# Shaping a minibinder against an archaeal serine–tRNA ligase

The surface covered by the binder lay mainly on two helices of the target. One, near the N terminus, presented arginines followed by a strip of leucine, isoleucine and methionine. The other, near the C terminus, presented lysines and a glutamate, with a phenylalanine just past its end. The target was serine–tRNA ligase from Candidatus Bathyarchaeota archaeon, possibly a single domain of it.

Target sequence: MASKRRSRLMRIMEIDRELQRLENDSKYRDLRKNLKTLESSAVGSRQVRIGTPENLDRKVELRRNSPEMEDLIKRYREQLQEYQEKIDKLYHEKKALEKELFPT

Starting binder, a 70-residue minibinder: SKSFAEKLLDIIEELRGLNPSPEELREFAEQVQKYADDILKDDGDPPTPEQYIVIMKFLLRKLAERKAAA

Co-folded model of the target and the binder:
């Protein structure tokens, strides 16, 4: 019979696997890359050609500091927030399990 | 997905990268054994290889935090 200590270790293993899967998720990585490009382009280039967060293959062309660019940045942040919330929940659960396993 | 041997090598390389003192290395090994002994005492069986990896990753993170704070 597995102890509570062993069950907690097994759950941490599951959490670590899911965190790795999320980090390697291609949509998550592309959303992060494109948001960084959009935020950097607010300073640099006149025009940016980039995918939408709903369809990364569908390129749109945007002017620097346009309302359309601001809206796209907001939509990217909203999509990324969904990933970040799942990551945060897993990380909080992992930290709670570690506190129980390694109290000192 | 990595094998146990690959995960262990990653841990060894990370540990070397922290430049631990001989005392820090001895403490790391003692703490790994302490948590492994706790599991053996509770269950009658030692940790599986994968459970050892979890223990070691936790202790590596704690060592890294201490060295960064110094």

Every structure and every verdict on binding here came from computation, not measurement. Each design was made from the current lead, initially the starting binder, and compared with it.

## Acidic residues facing the target's N-terminal helix

The first design, E50D, was predicted to be neutral. In helix 3 of the binder, E50 had rested against the target's M13. Aspartate kept the charge on a shorter side chain, but its contacts were uncertain because the complex could not be modelled with confidence.

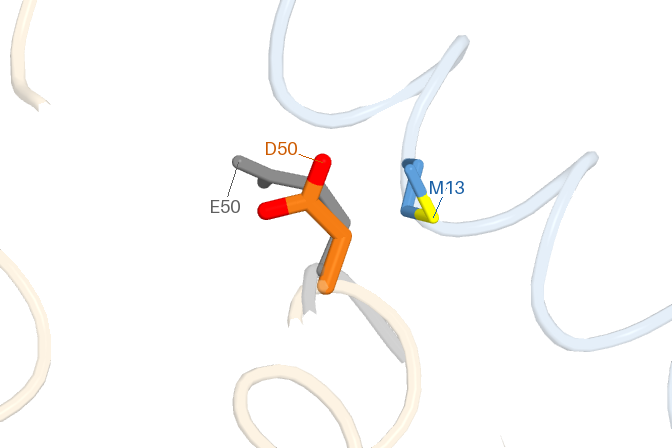
The binder's E50D replacement near the target's M13, with the old side chain gray, the new one orange and target residues blue. Throughout, dashed lines are the polar contacts of just the one model drawn; only those that persist from model to model count as bonds in the text.

D43R brought a predicted loss. At the end of helix 2, the binder's D43 had hydrogen-bonded to the target's S3 and formed a salt bridge with its R6. No reliable pose emerged for the variant, but a long, positive side chain was probably ill suited to this arginine-rich stretch.

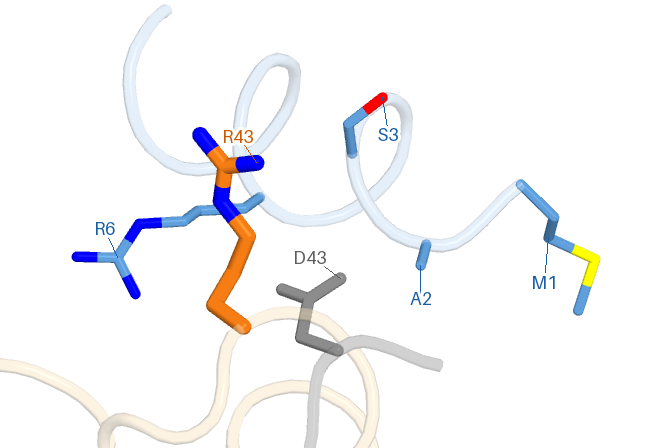
D43R beside the target's M1, A2, S3 and R6.

Next door, D42Q left predicted binding about the same. The binder's D42 had formed a salt bridge with the target's R5, whereas glutamine simply lay against it. Nearby, the binder's D43 exchanged its salt bridge with the target's R6 for a hydrogen bond to that residue's backbone. Charge at position 42 therefore seemed dispensable, perhaps because its neighbours could adjust.

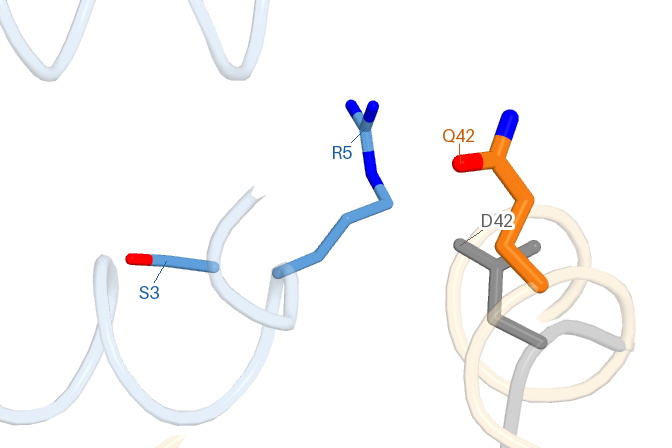
D42Q with the target's S3 and R5.

## The patch around the target's F102

F58K was predicted to be deleterious. From helix 3, the binder's F58 had packed against the target's E98 and F102. The lysine variant could not be placed confidently, though a flexible, charged chain would be expected to cover a phenylalanine less well than another ring.

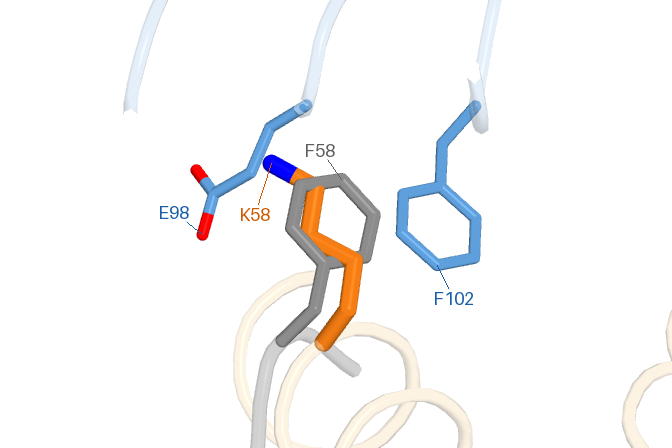
F58K facing the target's E98 and F102.

Y35Q and P47K, made together, produced no appreciable predicted change. The binder's Y35, in helix 2, had leaned on the target's F102, while P47, in the following loop, had only grazed the target's R6. With the new pose uncertain, the contacts could not explain why losing the tyrosine was tolerated.

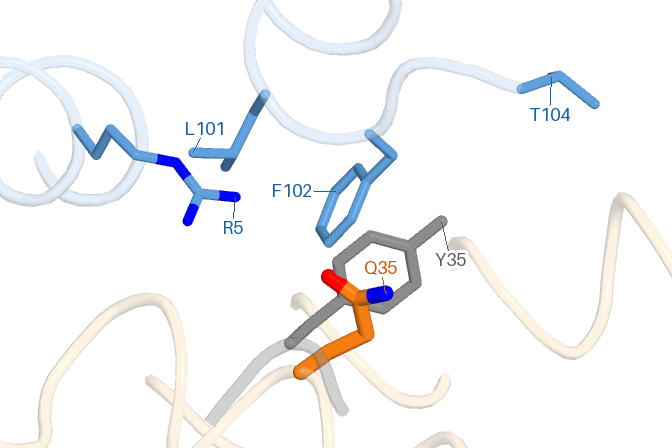
Y35Q among the target's R5, L101, F102 and T104.

The replacement R61K was also predicted to be neutral. In helix 3, the binder's R61 had made a salt bridge with the target's E98 while sitting near the like charges of its K94 and K95. Lysine preserved the bridge and remained close to K95, so the electrostatic balance was probably similar.

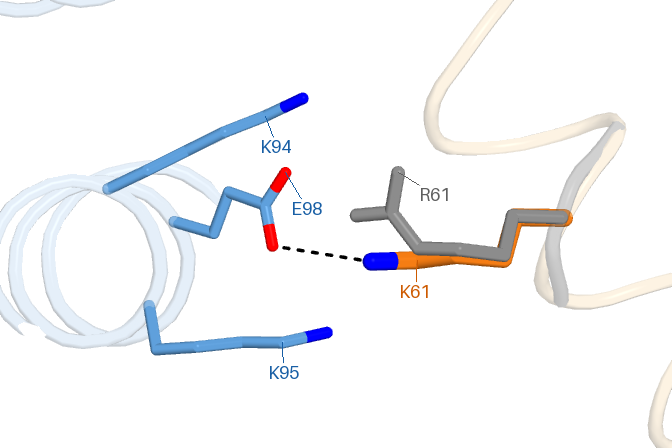
R61K near the target's K94, K95 and E98.

## Helix 2 and its neighbours across the interface

I39V gave a large predicted gain. In helix 2, the binder's I39 had touched the target's R5 and L9; valine, one carbon smaller, touched R5 and R6 instead. The binder's D42 now packed against the target's R5, and D43 reached the target's K4 and hydrogen-bonded to the R5 backbone. Some polar contacts disappeared, including the salt bridge from D43 to the target's R6. The smaller side chain may have let helix 2 settle more snugly against the start of the target's helix. This design became the current lead.

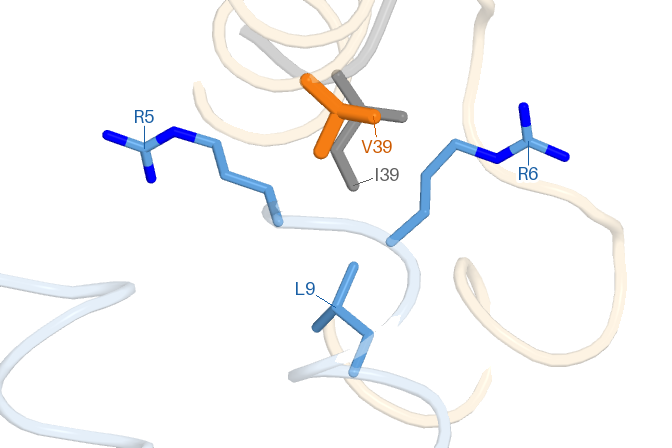
I39V against the target's R5, R6 and L9.

Combining P46R with F58K led to a predicted loss. Loop position 46 of the binder only brushed the target's R6, as either proline or arginine. K58 still lay against the target's E98 and F102 and added a salt bridge to E98, but it also came near the target's positive K95. Together with the earlier result for F58K alone, this suggested that a salt bridge was a poor substitute for the ring.

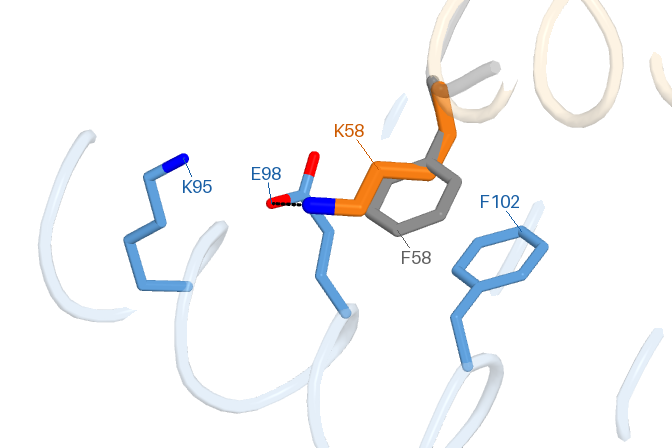
F58K with the target's K95, E98 and F102.

The pair Y35I and F58A was predicted to be strongly deleterious. Both binder positions still touched the target's F102, but alanine no longer reached its E98, and a new hydrogen bond from the binder's K62 to the F102 backbone evidently did not compensate. Removing both rings probably left this patch poorly covered, although the design could not apportion the loss between them.

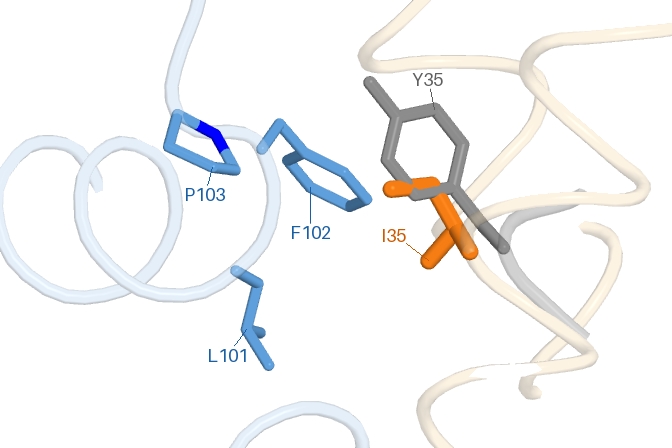
Y35I beside the target's L101, F102 and P103.

K7A with D43P likewise caused a large predicted loss, and no dependable pose was found. The binder's K7, in helix 1, had sat near the like charge of the target's R17. D43 had nestled against the target's K4, R5 and R6, hydrogen-bonding to the backbone of both arginines. Proline cannot offer those side-chain bonds and can distort a helix, making it the likelier cause, though neither replacement was tested alone.

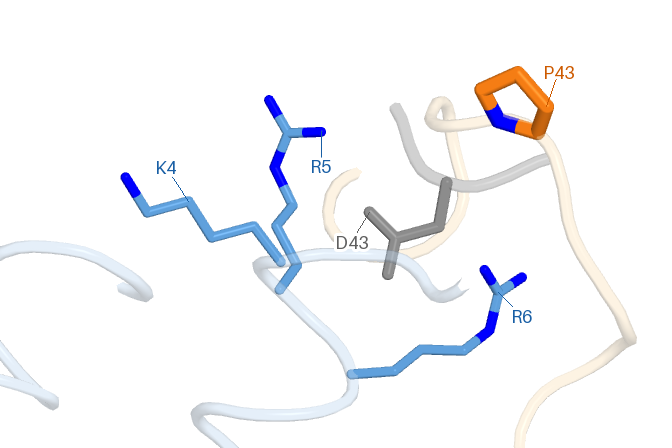
D43P at the target's K4, R5 and R6.

For D38A together with R66A, the result was a predicted gain. Binder position 38, in helix 2, lay against the target's R5 before and after, while position 66, in helix 3, made no consistent contact in either form. The contacts did not explain the gain. Alanine's preference for helices might have contributed, but neither replacement could be credited separately. Both were carried into the current lead.

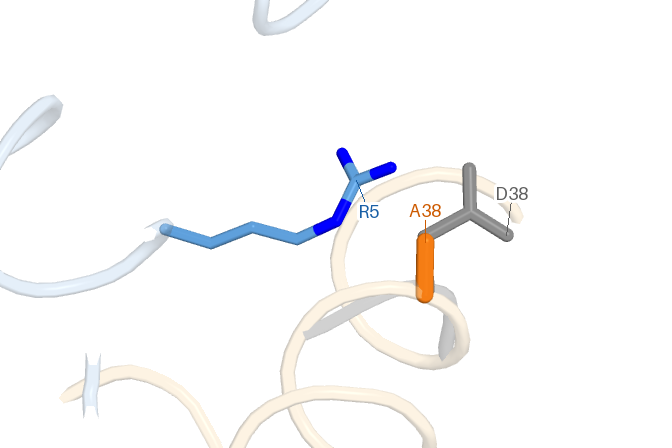
D38A next to the target's R5.

## The stretch from the target's R6 to M13

On this background, E50D was again predicted to be neutral. The binder's aspartate rested on the target's M13 just as glutamate had, suggesting that this contact did not need the extra length.

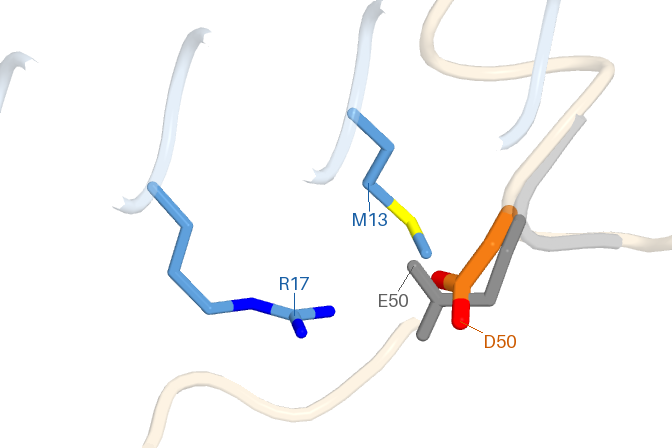
E50D with the target's M13 and R17.

Q51N was predicted to be beneficial. In helix 3, the binder's Q51 had hydrogen-bonded to both the side chain and the backbone of the target's R6. Asparagine retained only the backbone bond and still packed against the target's R6 and L9. The binder's V39 lost touch with the target's R5, but binder E50 reached target M10, and binder I53 reached target M13. The shorter amide plausibly drew helix 3 closer to these methionines. N51 joined the current lead.

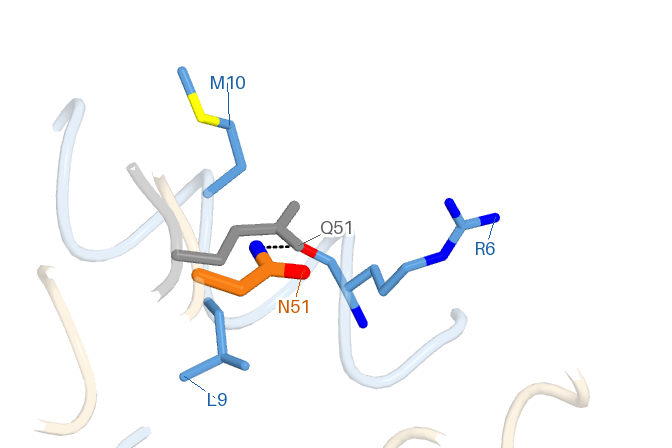
Q51N among the target's R6, L9 and M10.

A design carrying D43N and N51D suffered a large predicted loss. In the current lead, the binder's D43 had bonded to the backbone of the target's R5 and R6 and had regained its salt bridge with R6, while N51 also bonded to the R6 backbone. The variant's pose was unreliable, so any explanation rested on chemistry. Asparagine at 43 lacked the negative charge that suits the start of a helix, and aspartate at 51 could no longer donate a side-chain hydrogen bond. Either or both might have mattered.

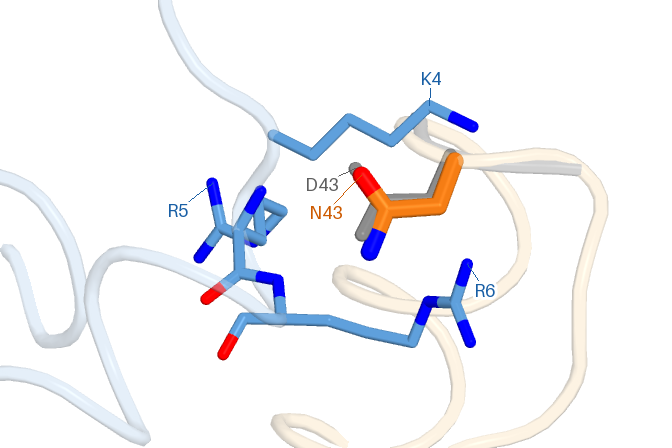
D43N, laid onto the earlier design's pose, with the target's K4, R5 and R6.

P47I plus E50Y was predicted to be deleterious. Binder position 47 remained at the fringe of the target's R6. Tyrosine at 50 kept the contact with the target's M13 but not M10, and the binder's D43 lost its salt bridge to the target's R6. A bulky, uncharged ring or an altered loop might have disturbed the fit, but the two effects could not be separated.

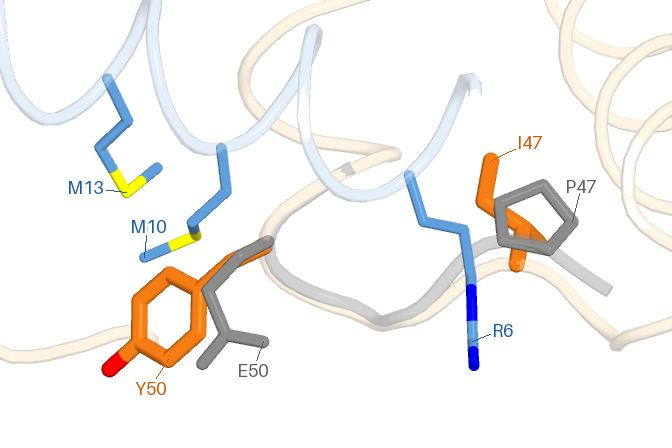
E50Y and P47I near the target's R6, M10 and M13.

Tried with N51 in place, E50D made little predicted difference. The binder's shorter acid gave up the target's M10 and kept its M13. The M10 contact thus appeared to matter little by itself, and was unlikely to explain the preceding loss.

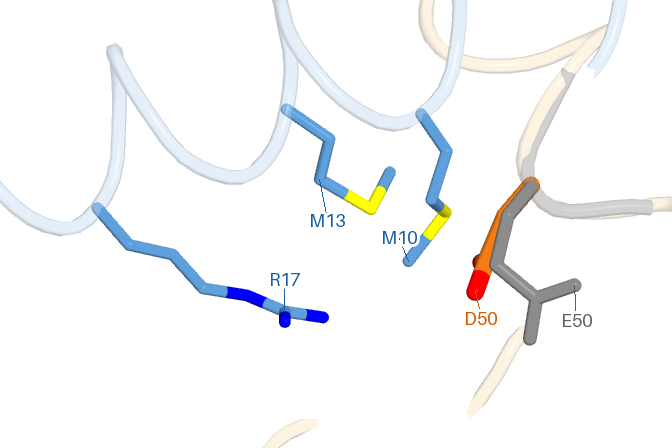
E50D facing the target's M10, M13 and R17.

## The hydrophobic strip and its charged rim

Y35I on its own produced a predicted loss. The binder's isoleucine touched the target's L101 as well as F102, and the binder's Q31 and K34 picked up the target's F102 and P103, respectively. Across the interface, however, the binder's N51 lost both its packing and its backbone hydrogen bond with the target's R6. The branched side chain may have shifted the binder toward one edge at the expense of the other. Since glutamine had been tolerated here in an earlier pair, isoleucine's shape was a likelier problem than the missing ring alone.

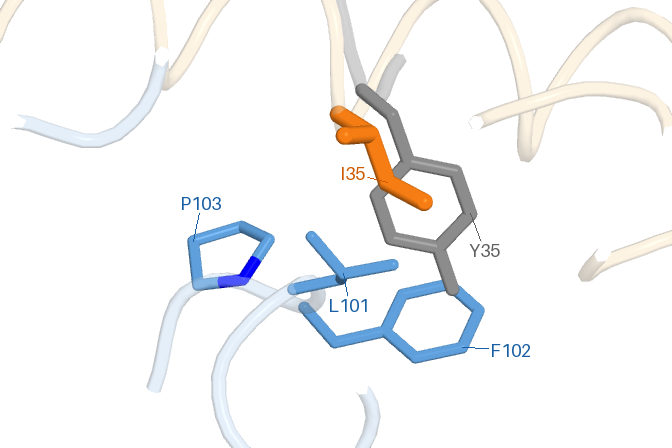
Y35I against the target's L101, F102 and P103.

With V54A came a large predicted loss. In the middle of helix 3, the binder's V54 had fitted against the target's L9, I12 and M13. The variant yielded no trustworthy pose, but alanine was probably too small to fill the space between these nonpolar side chains.

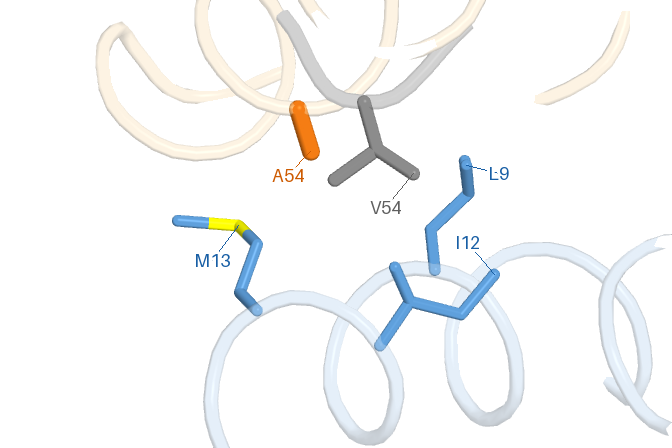
V54A opposite the target's L9, I12 and M13.

R61K, revisited on the current lead, was predicted to be neutral. This time the binder's lysine lost the salt bridge with the target's E98, and sat near the target's K95 rather than K94. The bridge apparently contributed little, perhaps because neighbouring positive charges offset it.

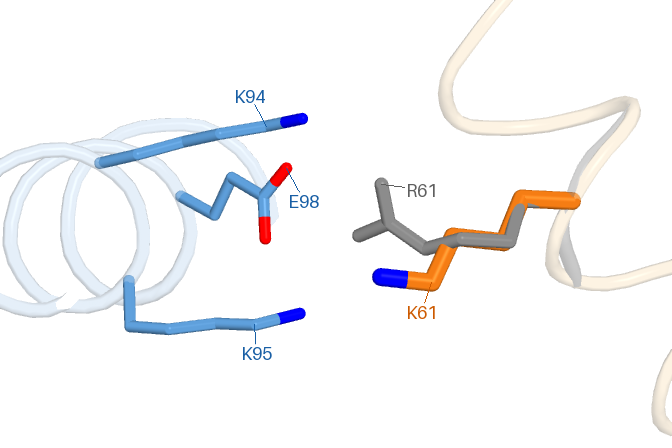
R61K beside the target's K94, K95 and E98.

## What this target wants from a binder

The best design overall carried D38A, I39V, Q51N and R66A. It showed a large predicted gain over the starting binder, and its interface was modelled with confidence.

Final sequence: SKSFAEKLLDIIEELRGLNPSPEELREFAEQVQKYADAVLKDDGDPPTPENYIVIMKFLLRKLAEAKAAA

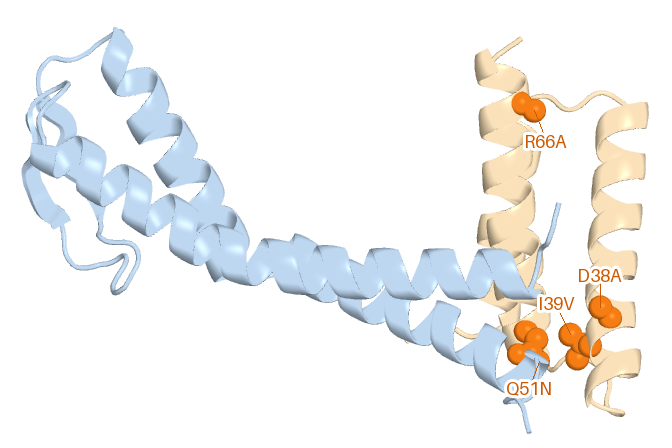
The whole final complex, with the target pale blue, the binder pale orange and the side chains that differ from the start as orange spheres.

The predictions favored two nonpolar anchors on the binder's helix 3: valine at 54 against the target's L9, I12 and M13, and phenylalanine at 58 against its E98 and F102. Around the target's R5 and R6, they favored aspartate at binder position 43 and asparagine at 51, both bonding to the target's backbone, with a compact valine at 39. At 39 and 51, the side chain shorter by one carbon did better. Tyrosine was preferred to isoleucine at 35, and alanines at 38 and 66 were favored as a pair.

The binder's rim was more forgiving, accepting aspartate or glutamine at 42, either acid at 50, and arginine or lysine at 61. The predictions argued against shrinking V54, exchanging F58 for lysine even to win a salt bridge, and giving up D43, whose every replacement, alone or paired, came with a predicted loss.